# Substitutions in a minibinder against a DinB family protein

The target was a DinB family protein from Pseudomonadota.

Target sequence: MRDLILENLKTRFAAYDDLALELDDTALDARIDVPKHKSLKEHLWCVVGARESYAKALKAGAWQGFACSMTALSTDDFKTALKSSAVGVVNTANAVQDWTEEHDRLLATLSEHEVMHEGQIIRHVYAVNGGLPPSWKWA

Starting binder sequence: RDAIDMLMDTFEDDDLFEEYRPALGSEEDGRELERLFEAIRAALRRARENPDLVQAANDALARFSIFLHARGLRGPFQ

Structure prediction before any mutation:
């Protein structure tokens, strides 16, 4: 199911690129006083890191742990990292020669991770009186 | 530097350790969780003072992530 799951992921990747175009550093740092709250900065760092980590896992055929390459977390850093991490997932997935059920699980789990963060990001953005691009209209 | 500060805020919060500890069924896993948290905190403090040590912090995070994955758990970034 590689191509089907990648099609879904590319839609998620494009949505995150749209979000990044509308961000500034103030929006990245905004927080609300709610238990276990994550700022946009924290969410997007996790998103980039997961893409990098699942690409590494696809190459190895098994989970290799979570890490994120980003150290600077400006709006421009996220624009670049969201694009490059998306390219990394697509290129790595297409380079796997012996695609297995475990590769399907890894790729599907990344898709779930993208959508889970989108759901939380939507609540956060509306809570701080922000707006979302049209690609973030889930209803 | 920004990522190191963010991660220090995450891992120096005692609530995070306390969320994972009850999910572990054995004392051995509990002790390993303690070692993993200590390793991450130490590596982050060193990386804050010396950016050349960022890879050691990433390696500690990866070990923690592998430990959780083996037990059906997800990390604080998932």
């Amino acid at each position: 199911m590689r191509d089907l799951i990648l099609e879904n992921l590319k839609t998620r990747f494009a949505a995150y690129d749209d979000l990044a175009l509308e961000l500034d550093d103030t929006a990245l740092d905004a927080r609300i006083d709610v238990p276990k709250h994550k700022s946009l900065k924290e969410h997007l760092w996790c998103v980039v890191g997961a893409r990098e980590s699942y690409a590494k896992a696809l190459k190895a055929g098994a989970w290799q742990g979570f890490a994120c390459s980003m150290t600077a977390l400006s709006t421009d850093d996220f624009k670049t990292a969201l694009k490059s991490s998306a390219v990394g997932v697509v290129n790595t997935a297409n380079a796997v020669q012996d695609w297995t059920e475990e590769h399907d699980r890894l790729l599907a789990t990344l898709s779930e991770h993208e959508v889970m963060h989108e759901g939380q990001i939507i609540r956060h953005v509306y809570a701080v009186n922000g707006g979302l691009p049209p690609s973030w209209k889930w209803a | 530097r920004d990522a190191i500060d963010m991660l220090m805020d995450t891992f120096e919060d005692d609530d995070l350790f306390e969320e994972y500890r009850p999910a572990l069924g054995s004392e051995e896993d509990g002790r390993e969780l303690e070692r993993l948290f200590e390793a991450i905190r130490a590596a982050l403090r060193r990386a804050r003072e010396n950016p050349d040590l960022v890879q050691a912090a990433n390696d500690a995070l990866a070990r923690f992530s592998i430990f959780l994955h083996a037990r059906g758990l997800r990390g604080p970034f998932q």

Nothing here was measured; every structure and every effect on binding is a computed prediction.

Round 1. The predicted effect of changing binder Asp15 to Asn was that binding got neither stronger nor weaker. Neither side chain at this helix 2 position kept steady contact with the target, so removing the charge probably disturbed little. The starting design remained the baseline.

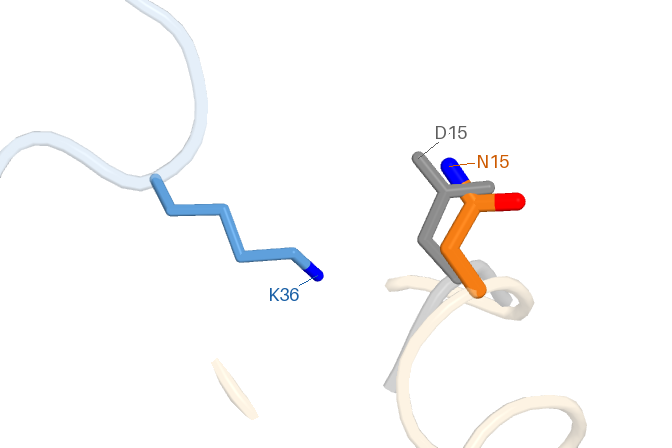
Asp15 to Asn near target Lys36, with the old side chain in gray, the new one in orange and the target residue in blue. The close-ups each come from a single predicted structure, whose polar contacts are dashed; the text follows the consensus of the predictions, so the two can differ.

Round 2. The binder with Ser65 to Arg and Pro76 to Lys was predicted to underperform the baseline by a wide margin. Ser65, in helix 4, had lain against target Gly65 and Phe66, hydrogen bonding to target Trp63 and the Phe66 backbone. The backbone of loop residue Pro76 had bonded to target Lys38. The variant could not be placed reliably on the target and was dropped. A long, charged arginine may not fit the serine's close quarters, though the substitutions were not separated here.

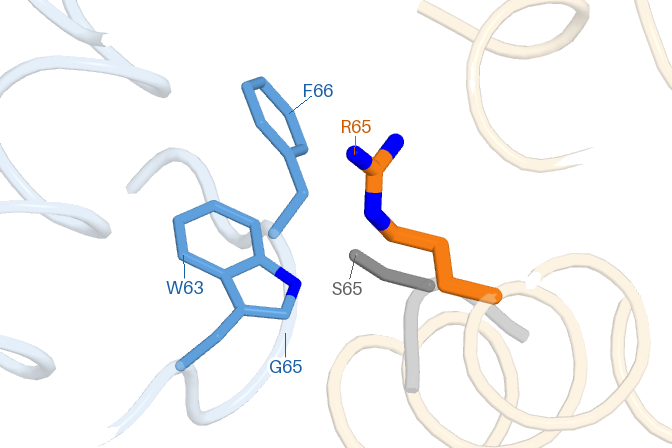
Ser65 to Arg with target Trp63, Gly65 and Phe66.

Round 3. Basically, Arg1 to Gln with Asp2 to Thr pushed predicted binding upward. In the binder's N-terminal loop, Arg1 had grazed target Thr71, whereas Gln1 grazed target Lys41 and Leu73. Asp2 had rested on Leu73, while Thr2 only brushed it and Thr71. The pair removed two charges, but these faint contacts did not explain the gain. This variant became the baseline.

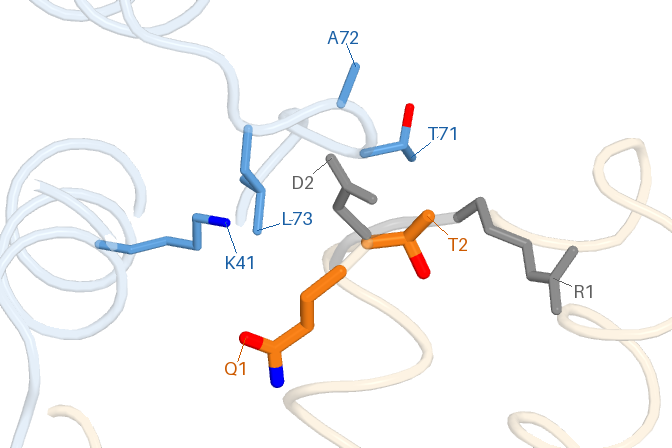
Arg1 to Gln and Asp2 to Thr with target Lys41, Thr71, Ala72 and Leu73.

Round 4. The binder with Leu7 to Tyr, Glu19 to Leu, Val54 to Ala and Ala62 to Val was a weaker predicted hit than the baseline. Tyr7 still lay on target Trp45, but Leu19 gave up a salt bridge to target Lys36, and the shorter Ala54 no longer reached target Thr71. Ala62 had sat against target Gly65 with a backbone hydrogen bond to Phe66; the branched Val62 only skimmed target Gln64 and Phe66. Binder Ala3 also lost its hold on target Thr71 and Leu73, and binder Asp9 approached the like-charged target Glu42. These changes apparently outweighed new salt bridges from binder Asp13 and Asp15 to Lys36. None of the substitutions was kept.

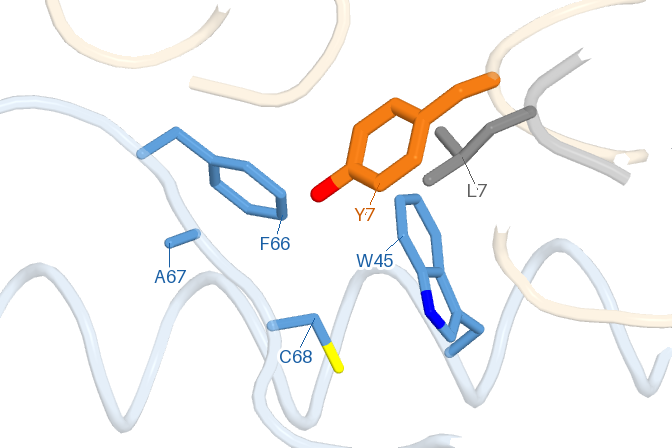
Leu7 to Tyr with target Trp45, Phe66, Ala67 and Cys68.

Round 5. Gln1 to Thr with Thr2 to Trp made the design, as modelled, a much looser binder than the baseline. Position 1 stayed marginal, while Trp2 replaced a light touch with packing against target Lys41, Glu42 and Leu73. The backbone of binder Gln78 also gained a hydrogen bond to target Tyr54. However, binder Ala3 lost its backbone bond to target Thr71 and its packing on Thr71 and Leu73, suggesting that the bulky indole displaced a more useful neighbour. The baseline stood.

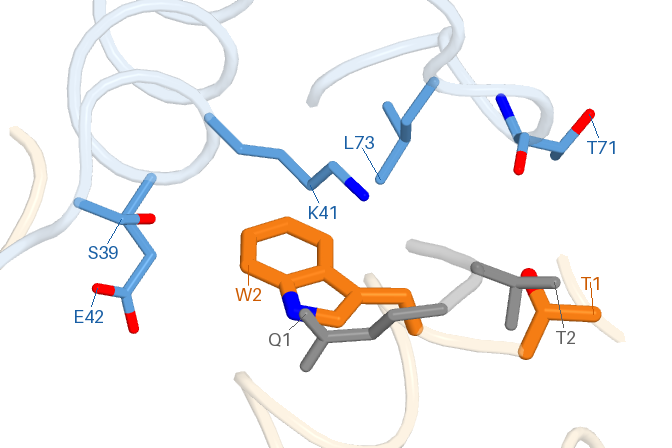
Gln1 to Thr and Thr2 to Trp with target Ser39, Lys41, Glu42, Thr71 and Leu73.

Round 6. The computed effect of Asn58 to Tyr was that binding got weaker. In helix 4, Asn58 had packed against target Ala67; the tyrosine instead met target Cys68 and hydrogen bonded to the backbone of target Met70. One turn along, binder Ala62 lost its backbone bond to target Phe66. The large ring may have eased the helix away from this target loop, and it was not kept.

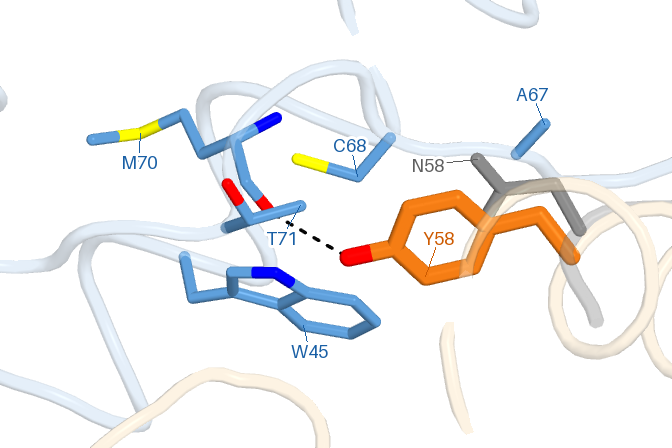
Asn58 to Tyr with target Trp45, Ala67, Cys68, Met70 and Thr71.

Round 7. The binder with Pro76 to Lys alone was predicted to match the baseline. Pro76 by now only grazed target Lys38, and Lys76 found no lasting partner. Binder Met6 gained packing on target Leu73, while binder Phe77 lost its backbone bond to target His113 and binder Gln78 left target Trp63. The baseline was unchanged, but this tolerance pointed to Ser65 to Arg as the likelier cause of the loss in round 2.

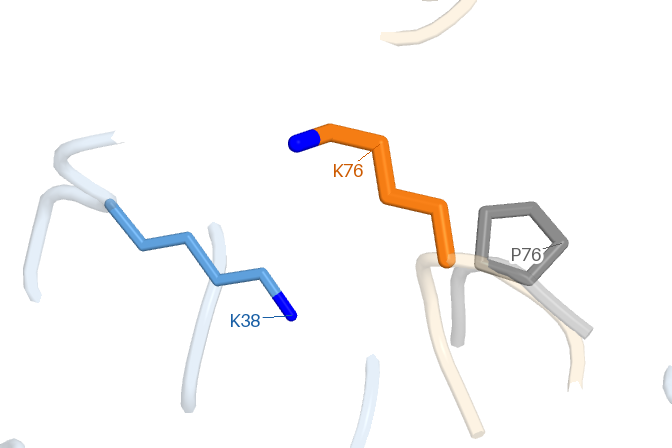
Pro76 to Lys with target Lys38.

Round 8. Together, Glu19 to Arg, Pro22 to Ala, Arg63 to Ala and Gln78 to Asp pushed predicted binding upward. Arg19 replaced a salt bridge to target Lys36 with a nearby like charge, but binder Asp13 and Asp15 paired with that lysine instead. The C-terminal Asp78 kept the packing on target Trp63 and added a backbone hydrogen bond to target Tyr54, and binder Met6 reached target Lys41. Positions 22 and 63 had no steady target contact before or after, although replacing a proline could have steadied helix 2. No single substitution could be credited, and all four entered the baseline.

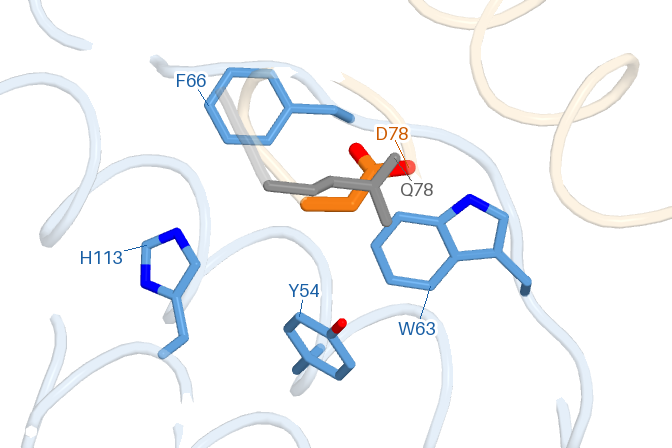
Gln78 to Asp with target Tyr54, Trp63, Phe66 and His113.

Round 9. The binder with Gln1 to Lys, Met6 to Lys, Ser65 to Phe and Phe77 to Val was a far weaker predicted hit than the baseline. No trustworthy bound arrangement emerged, and the set was discarded. Gln1 had been peripheral, but Met6 had lain across target Lys41, Glu42 and Trp45, and Phe77 against target Trp45, Cys46 and Phe66. Putting a charge at position 6, shrinking the ring at 77, or trading the hydrogen-bonding hydroxyl of Ser65 for bulk could each have done harm.

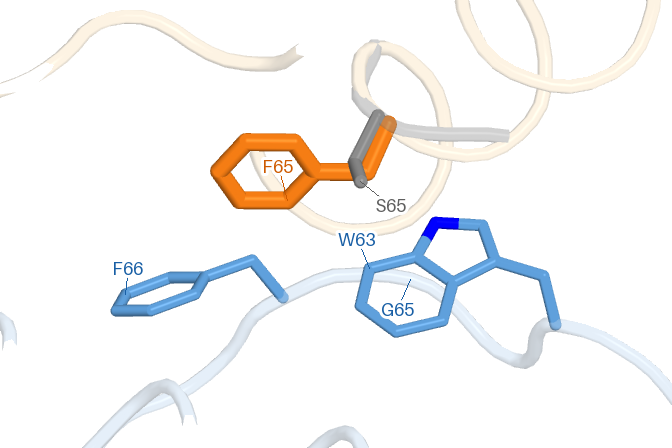
Ser65 to Phe, laid onto the earlier design's pose, with target Trp63, Gly65 and Phe66.

Round 10. Leu7 to Ile with Arg74 to Leu was expected to make a looser binder than the baseline. Ile7 lay on target Trp45 as leucine had, whereas Leu74, in the C-terminal loop, lost the arginine's salt bridge to target Glu112 and gained nothing in return. The missing charge pair seemed the likelier cause, though it was not tested alone. Neither substitution was kept.

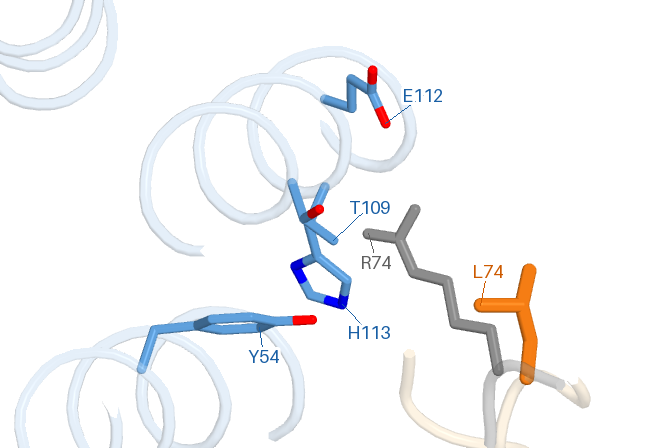
Arg74 to Leu with target Tyr54, Thr109, Glu112 and His113.

Round 11. Asp13 to Glu with Ala62 to Ser basically left predicted binding where it was. The longer acid at loop position 13 preserved the salt bridge to target Lys36. Ser62 sat against target Gly65 as alanine had, and hydrogen bonded to the backbone of target Phe66 without evident benefit. Both changes appeared conservative enough to be tolerated, and the baseline stood.

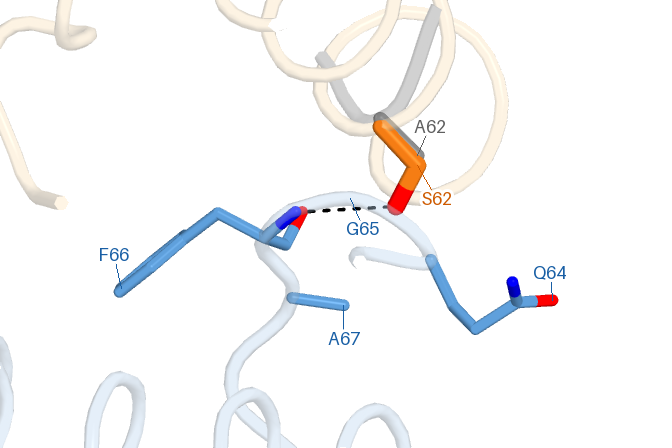
Ala62 to Ser with target Gln64, Gly65, Phe66 and Ala67.

Round 12. The predicted effect of Phe64 to Leu was that binding got stronger. Neither residue at this helix 4 position made steady contact with the target, so the interface offered no explanation. Leucine might have fitted better within the binder's own fold. It was carried into the baseline.

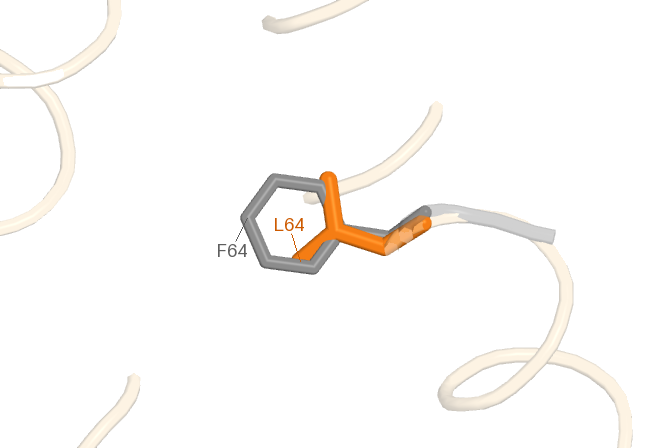
Phe64 to Leu, with no target residue close enough to be drawn.

Round 13. The binder with Gln1 to Tyr and Ile66 to Asn was predicted to underperform the baseline. Tyr1 remained peripheral, brushing target Lys41 and Glu42, and binder Met6 lost contact with Lys41. In helix 4, Ile66 had packed against target Gln64 and Gly65, whereas Asn66 hydrogen bonded to their backbone. Such bonds must compete with water and may not have repaid the lost nonpolar packing. The pair was dropped.

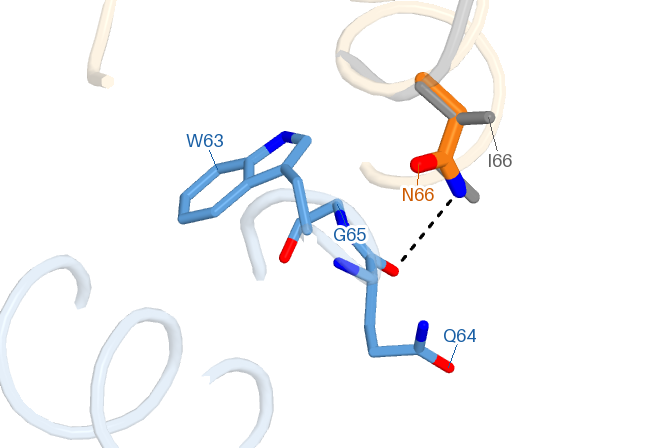
Ile66 to Asn with target Trp63, Gln64 and Gly65.

Round 14. Leu7 to Val gave a predicted hit comparable to the baseline. The smaller side chain still reached target Trp45 from helix 1, suggesting that this contact did not need leucine's exact shape. That also strengthened the suspicion that Arg74 to Leu had caused the decline in round 10. The baseline kept Leu7.

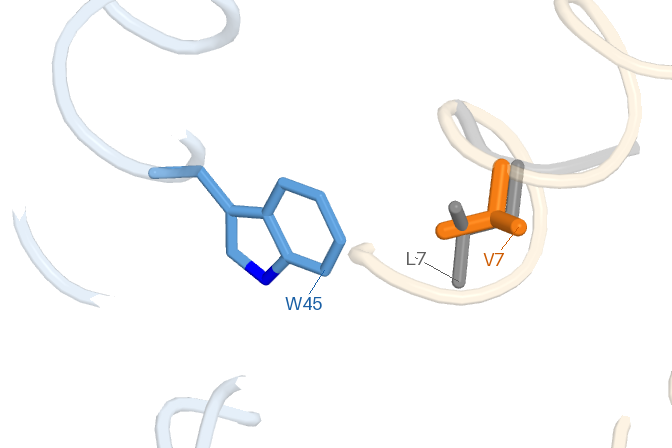
Leu7 to Val with target Trp45.

Round 15. Ala62 to Leu with Phe77 to Val made the design a much looser binder than the baseline in the prediction. The variant found no dependable position on the target and was discarded. Ala62 had sat close enough to target Gly65 and Phe66 for a bond between backbones, probably leaving little room for leucine. Valine was also unlikely to fill the space that Phe77 had occupied among target Trp45, Cys46 and Phe66. Either or both could have been responsible.

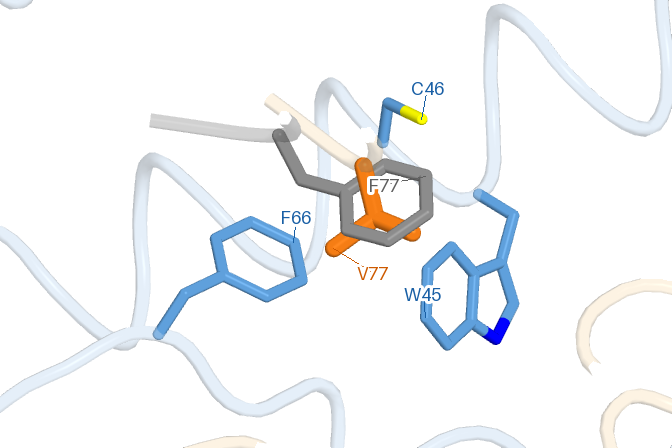
Phe77 to Val with target Trp45, Cys46 and Phe66.

Round 16. Asp5 to Glu with Ile66 to Leu pushed predicted binding upward. Position 5, in helix 1, had no steady target contact with either acid. Leu66 kept the packing on target Gln64 and Gly65 and extended it to target Trp63. Binder Ala3 recovered its backbone bond to target Thr71 and its packing on Thr71 and Leu73, while binder Met6 left target Lys41. Wider nonpolar contact at position 66 was a plausible contributor, as was glutamate's greater preference for helices. Both substitutions were kept.

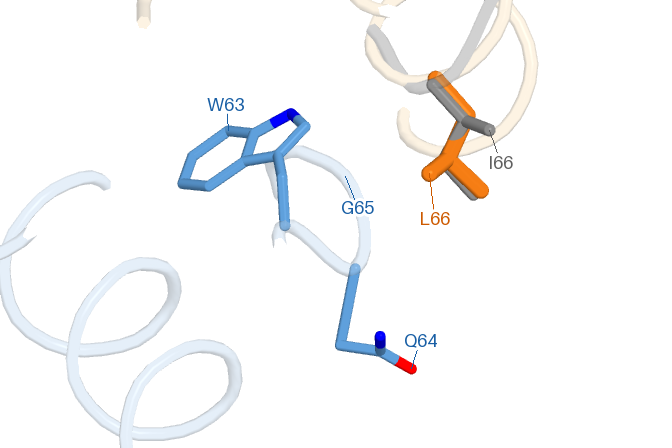
Ile66 to Leu with target Trp63, Gln64 and Gly65.

The round 16 design was the best overall, with a confidently modelled interface and far better predicted binding than the start. It carried Arg1 to Gln, Asp2 to Thr, Asp5 to Glu, Glu19 to Arg, Pro22 to Ala, Arg63 to Ala, Phe64 to Leu, Ile66 to Leu and Gln78 to Asp.

Final binder sequence: QTAIEMLMDTFEDDDLFERYRAALGSEEDGRELERLFEAIRAALRRARENPDLVQAANDALAALSLFLHARGLRGPFD

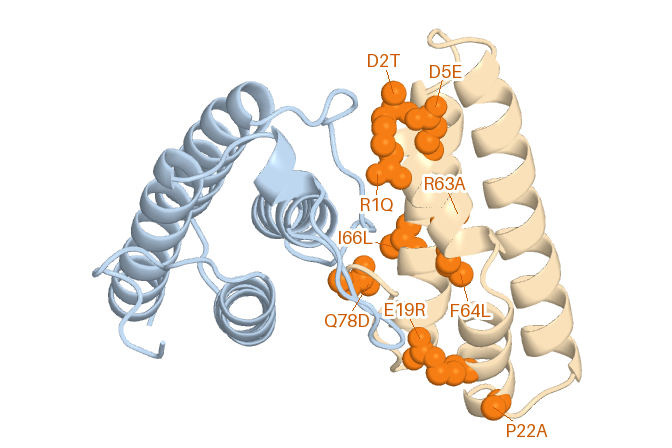
The final complex, with the target in pale blue, the binder in pale orange and side chains that differ from the start as orange spheres.

The predictions favored a binder whose helix 4 lay close along the target loop from Trp63 to Cys68. On the binder, that meant compact residues at the closest points (Asn58, Ala or Ser at 62, and the hydrogen-bonding Ser65), with Leu61, Leu66 and His69 packing around them. Target Trp45 was covered by binder Met6, Leu or Val at 7, and the aromatic Phe77, while the small binder Ala3 fitted against target Thr71 and Leu73. The favored designs also offered acids at 13 and 15 to target Lys36, Arg74 to target Glu112, and Asp78 to target Tyr54 and Trp63. Away from the interface, Leu was preferred to Phe at binder position 64.

The predictions disfavored variants with added bulk at binder positions 2, 58, 62 or 65, a charged or polar residue at 6 or 66, a smaller side chain at 77, or no positive charge at 74. Of these, only position 58 was tested alone. New contacts tended not to pay when they came with the loss of a hydrogen bond between the two backbones.